The target was a DUF503 domain-containing protein from unclassified Armatimonadota.

Target sequence: MVIGLCTVELHLLESFSLKDKRRVLQSLMMRIRNRYNVSVTEVDHQNDWTRATVGIACVCTTSRLATQTLNHIINLIEHEPRVMIEDCSVEML

Starting nanobody (both chains numbered sequentially): QVQLVESGGGLVQAGGSLRLSCAASGSSNPPRYMGWYRQAPGKQRELVAAISRRMRTKYADSVKGRFTLSRDNAKNTVYLQMNSLKPEDTAVYYCNVYDDDPYWGQGTQVTVSS

Predicted complex (target, then binder):
Amino acid sequence: MVIGLCTVELHLLESFSLKDKRRVLQSLMMRIRNRYNVSVTEVDHQNDWTRATVGIACVCTTSRLATQTLNHIINLIEHEPRVMIEDCSVEML
Amino acid sequence: QVQLVESGGGLVQAGGSLRLSCAASGSSNPPRYMGWYRQAPGKQRELVAAISRRMRTKYADSVKGRFTLSRDNAKNTVYLQMNSLKPEDTAVYYCNVYDDDPYWGQGTQVTVSS
């Protein structure tokens, strides 16, 4: 059993209020949850209109599968036009 | 304190090109995010292009293939090469820099005549 942890630092490109940010993040996180069996939530900068830190965790049988799953999710986030990835990190636990 | 110096706007005929630049001073580190937004009369400010410290880029659909964004982290400067300009590109273009807080330029007028 392996736990994959991904931490993603995001910039919200067209957010002009906290309400705009939350709408974008809720939409993005719901799409991730709908396609992948993972936990996903905002873990920092909750009160910043233009910034978010999102944590993503999966439980997998192998590190290879965990890495593949997290890389697919990072790619999904990369294709979201309303956000930009500033940094990301992946850890296997 | 970050100070922004914008240059490169002006009047150009449709099909022409312009290059905008924006230098950020007052920071020892490259900003996390640099980009350009634009606002036409009677419209909301919209994203044109953005680039991260690691050179990841985003473009508005209306400018893809025509505009190219780049940055020089040694100079803390972002450049927007605008090719194949159309009258609908006419707007005030604002440099945006983000580190811990957002900073905005005063804007530079771009006018594309038909």

All structures and binding effects here were predicted by a model, and experiments might show otherwise.

## Variant 1: Y98N

Y98N, in the binder's CDR3, left predicted affinity about the same. The tyrosine had rested against target H11, T50 and R51 and hydrogen-bonded to D48. Asparagine kept the H11 contact and hydrogen-bonded to T50 instead, so the ring seemed dispensable. The starting design remained the incumbent.

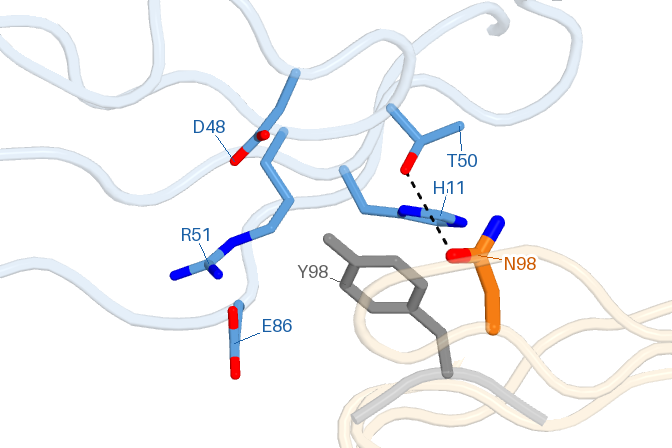
Y98N near target H11, D48, T50, R51 and E86, with the old side chain gray, the new one orange and target residues blue. These views use one predicted model apiece and draw its polar contacts as dashes; the text goes by what most predictions agree on, which may be fewer bonds.

## Variant 2: R56K

R56K, in CDR2, gave a better predicted binder and was carried forward. Both side chains formed a salt bridge with E78 on a target helix. Lysine kept the positive charge in a slimmer group, but the contacts did not explain its advantage.

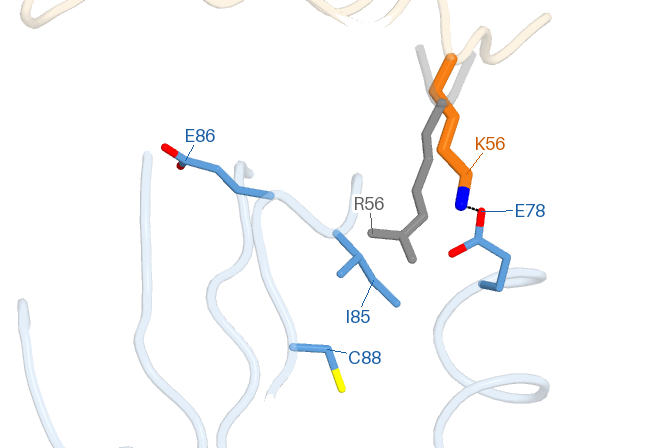
R56K with target E78, I85, E86 and C88.

## Variant 3: Y33V

The CDR1 substitution Y33V was predicted to stabilize the complex greatly, and this variant became the incumbent. Tyrosine had lain against target strand residues H11 and M84, whereas valine met H11 and E86. Binder R32 gained contact with target R51, and binder S52 settled against E86 and hydrogen-bonded to its backbone. Hydrogen bonds from binder Y37 to the target's L13 backbone and from binder Y98 to target T50 were lost. The smaller side chain probably let neighboring residues sit closer to the strands.

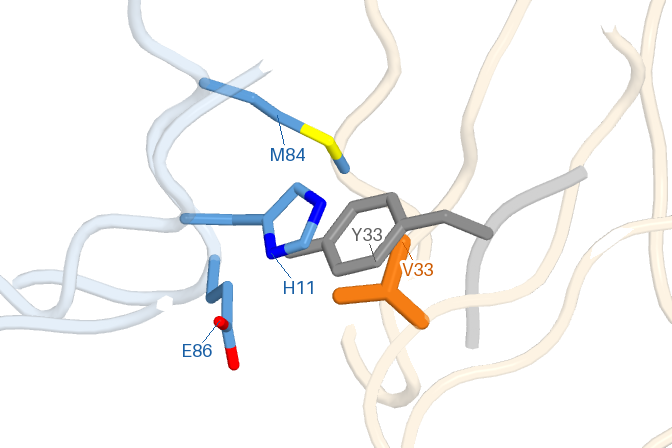
Y33V with target H11, M84 and E86.

## Variant 4: V33R

With V33R, the nanobody was far less likely to bind, by the model. Valine had fitted against target H11 and E86, but the arginine variant could not be placed reliably on the target. Despite the nearby glutamate, a long, charged side chain may have had too little room. Valine stayed.

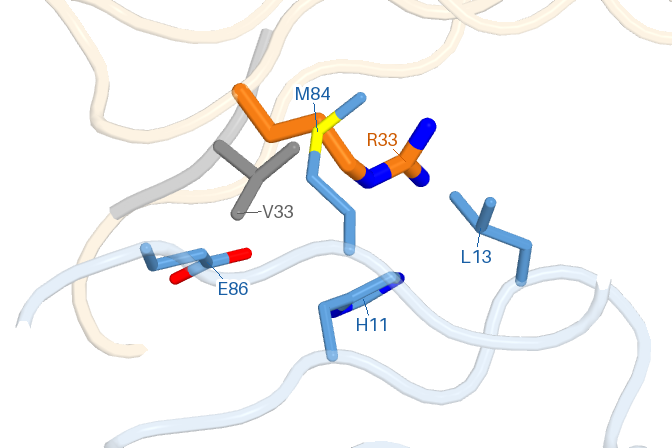
V33R with target H11, L13, M84 and E86.

## Variant 5: T57W

T57W, in CDR2, lowered predicted affinity and was dropped. Threonine had only grazed target M84, and the much larger tryptophan did no more. Binder Y37 regained its hydrogen bond to the target's L13 backbone, so the contacts gave no clear reason for the decline.

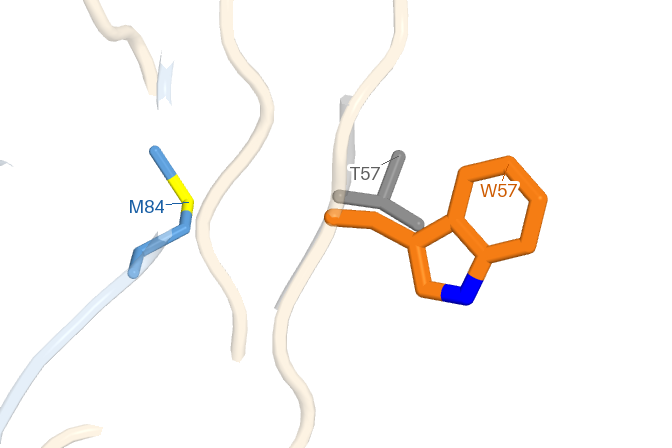
T57W beside target M84.

## Variant 6: S52T and Y98N

Together, S52T in CDR2 and Y98N in CDR3 were expected to enhance affinity, and both entered the incumbent. Threonine gave up serine's contact and backbone hydrogen bond with target E86 and leaned on M84, a nonpolar partner suited to its added methyl group. Position 98 kept target H11 but lost T50. Binder Y37 recovered its bond to the L13 backbone, while binder R54 lost its packing against target D87 but kept the salt bridge. Y98N alone had been neutral in an earlier background, but S52T was never tested separately, so the gain belonged to the pair.

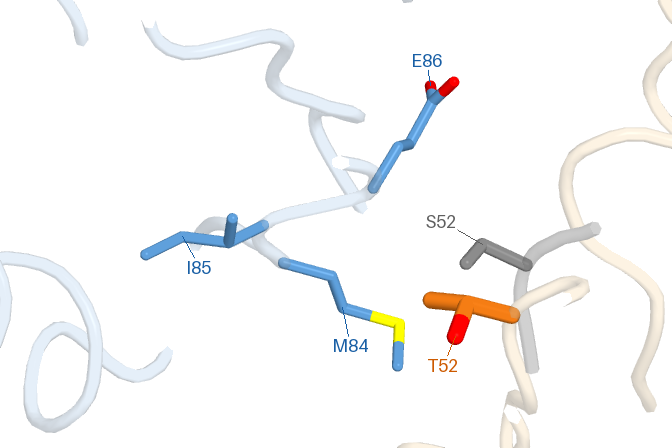
S52T with target M84, I85 and E86.

## Variant 7: R54K

Predicted affinity was essentially unchanged by R54K in CDR2. Either residue formed a salt bridge with target strand residue D87, suggesting that both positive side chains served this site. The incumbent kept arginine.

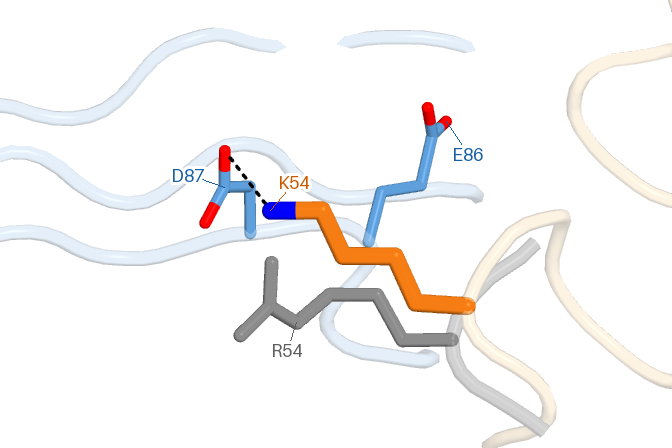
R54K with target E86 and D87.

## Variant 8: N29G

N29G, in CDR1, made neither a better nor a poorer predicted binder and was not kept. Asparagine had no lasting contact with the target, nor did glycine, so removing the side chain apparently cost nothing.

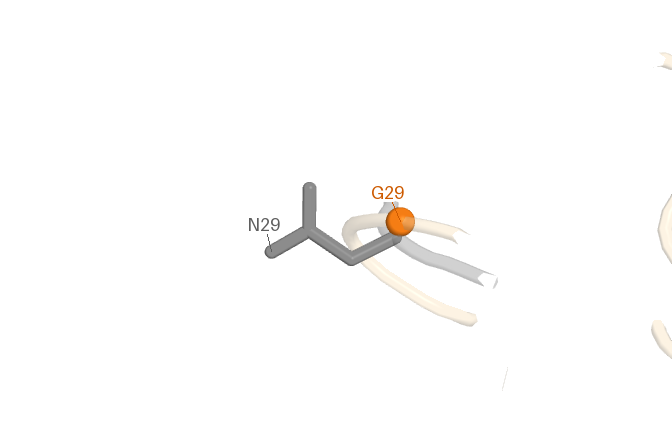
N29G, with no target residue close enough to draw.

## Variant 9: P31V

P31V left the nanobody about as likely to bind, by the model. This CDR1 position made no consistent target contact before or after, and the loop seemed to tolerate losing proline's backbone constraint. The incumbent stood.

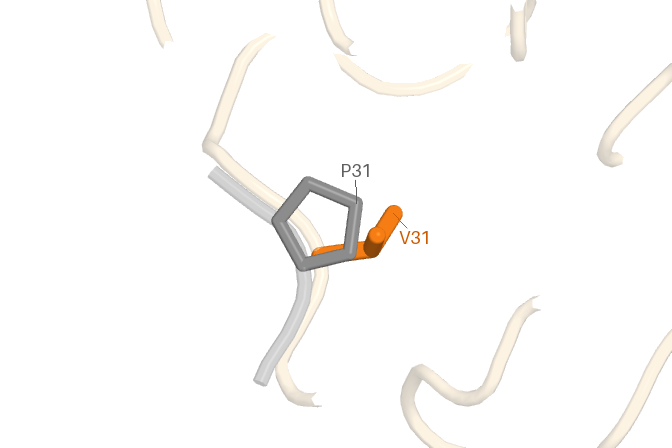
P31V, with no target residue within drawing range.

## Variant 10: D99Y

D99Y, in CDR3, had no clear effect on predicted affinity and was set aside. Neither residue engaged the target steadily. Binder D100 gained a salt bridge with target R51, and binder K56 recovered the one with E78, which had lapsed in the incumbent. These added charge pairs brought no net benefit.

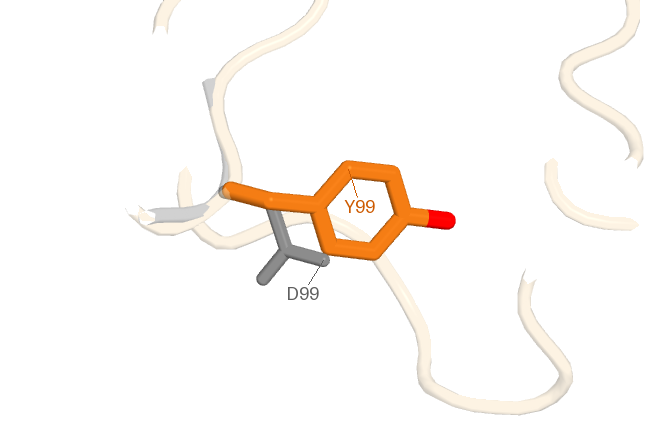
D99Y, with no target residue near enough to show.

## Variant 11: S28D and N29G

Combining S28D and N29G in CDR1 was predicted neither to stabilize nor to destabilize the complex. Both positions lacked a stable target contact before and after, so the added negative charge had no evident partner. Neither substitution was retained.

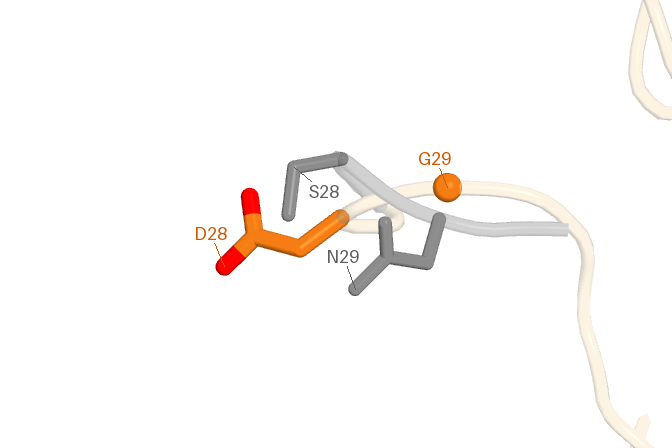
S28D and N29G, with no target residue close enough to draw.

## Variant 12: R32A and N98S

R32A in CDR1 with N98S in CDR3 produced a much poorer predicted binder, and both were discarded. Binder R32 had lain against target R51 and E86, forming a salt bridge with E86 despite the like charge of R51. Alanine merely brushed E86, and serine kept only a trace of asparagine's contact with target H11. Salt bridges from binder K56 to target E78 and binder D100 to target R51 appeared but did not compensate. Shortening both side chains probably stripped support from the strands, though their separate effects were unresolved.

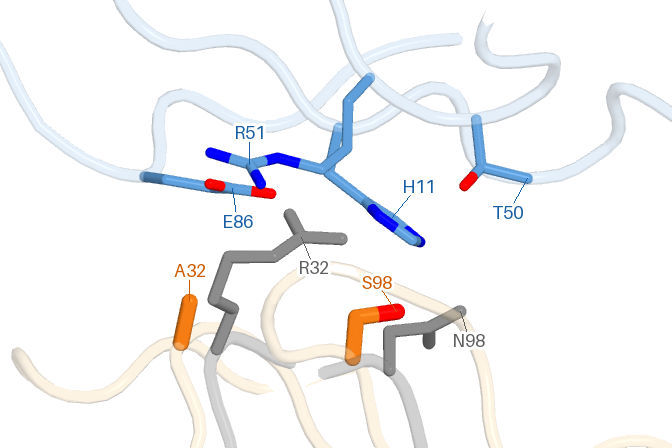
R32A and N98S with target H11, T50, R51 and E86.

## Variant 13: P102G

P102G, in CDR3, was expected to reduce affinity and was not adopted. Neither residue held a target contact, yet the interface shifted. Binder D99 met and hydrogen-bonded to target H11, while binder N98 lost H11 and binder V33 lost E86. Binder Y37 traded its bond to the target's L13 backbone for contact with E14. Proline may have held the loop in a shape that flexible glycine could not maintain.

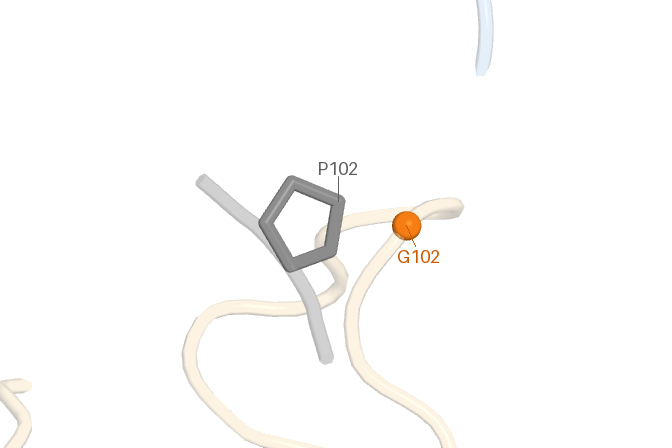
P102G, with the old binder laid onto the new pose and no target residue close enough to draw.

## Variant 14: K58P

K58P, in CDR2, was predicted to destabilize the complex severely and was rejected. Lysine had stretched along target L13 and M84 and hydrogen-bonded to the backbone of E78, E80 and V83. With proline, the model found no dependable binding arrangement. Proline lacks both the reach and the amino group for those bonds, and it may also have distorted the binder's backbone.

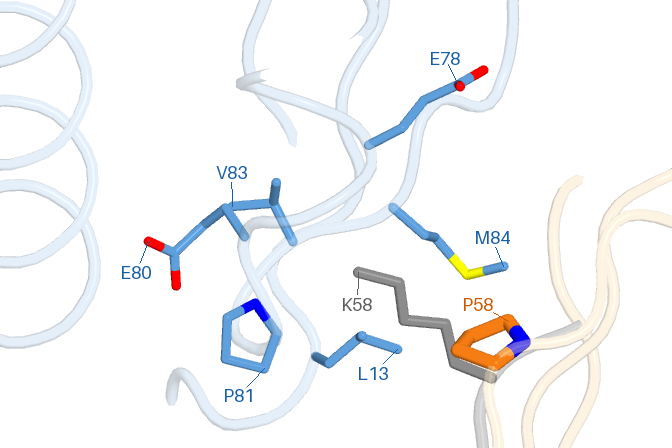
K58P with target L13, E78, E80, P81, V83 and M84.

## Variant 15: V33I

Predicted affinity was lower with V33I, so valine stayed. Isoleucine met the same target residues, H11 and E86, and the contacts alone did not explain the loss. Since tyrosine and arginine had also fared worse than valine, a snug site with little room for an extra carbon was a plausible reading.

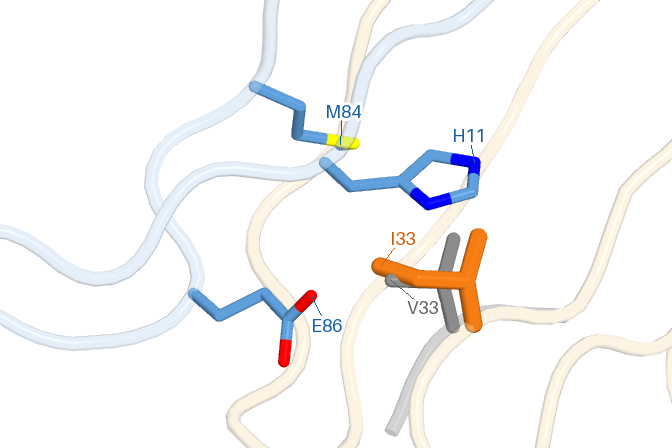
V33I with target H11, M84 and E86.

## Variant 16: A50F and K56I

The CDR2 pair A50F and K56I made binding far less likely, by the model, and was not kept. Phenylalanine extended alanine's contact with target M84 to L13 as well. Lysine had only skimmed M84, and isoleucine lightly touched M84, I85 and E86. Binder W104 also gained contact with target F16. The ring may have crowded the interface, or losing a positive charge near an acidic surface may have hurt, but neither substitution was tested alone.

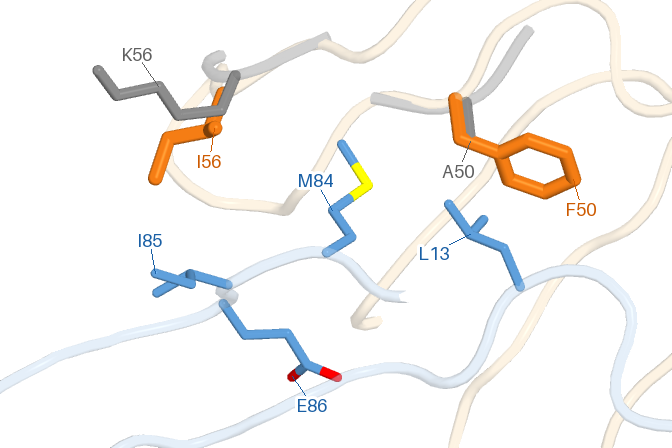
A50F and K56I with target L13, M84, I85 and E86.

## The final design

Variant 6 was the best overall, carrying Y33V, S52T, R56K and Y98N. It was a far better predicted binder than the starting nanobody, with a confidently modelled interface.

Final sequence: QVQLVESGGGLVQAGGSLRLSCAASGSSNPPRVMGWYRQAPGKQRELVAAITRRMKTKYADSVKGRFTLSRDNAKNTVYLQMNSLKPEDTAVYYCNVNDDDPYWGQGTQVTVSS

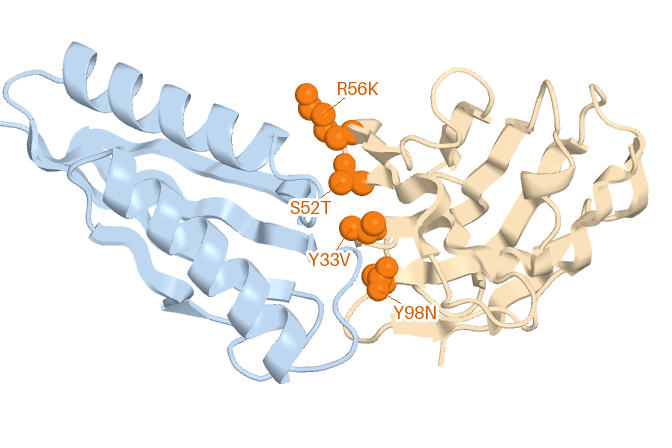
The whole final complex, with the target pale blue, the binder pale orange and side chains that differ from the start as orange spheres.

The predictions favored compact side chains against the target's strands: binder V33 against H11 and E86, and A50 and T52 against M84. They also favored keeping K58, whose long chain crossed target L13 and M84 and whose amino group suited the backbone of E78, E80 and V83. Framework Y37 and L47 covered target L13, with Y37 bonding to its backbone, though neither was varied.

Positive side chains suited the target's acidic residues, with binder R32 facing E86 and either arginine or lysine at 54 facing D87. Lysine was preferred to arginine at 56, although its salt bridge with E78 was absent from the final design. Asparagine at 98 sufficed against target H11, and the substitutions tried at binder positions 28, 29, 31 and 99 made little difference.

The predictions argued against residues larger than valine at 33, tryptophan at 57, proline at 58 and glycine in place of P102, as well as the pairs R32A with N98S and A50F with K56I. Overall, they favored a close fit around target H11 and M84, flanked by positive charges, over added bulk.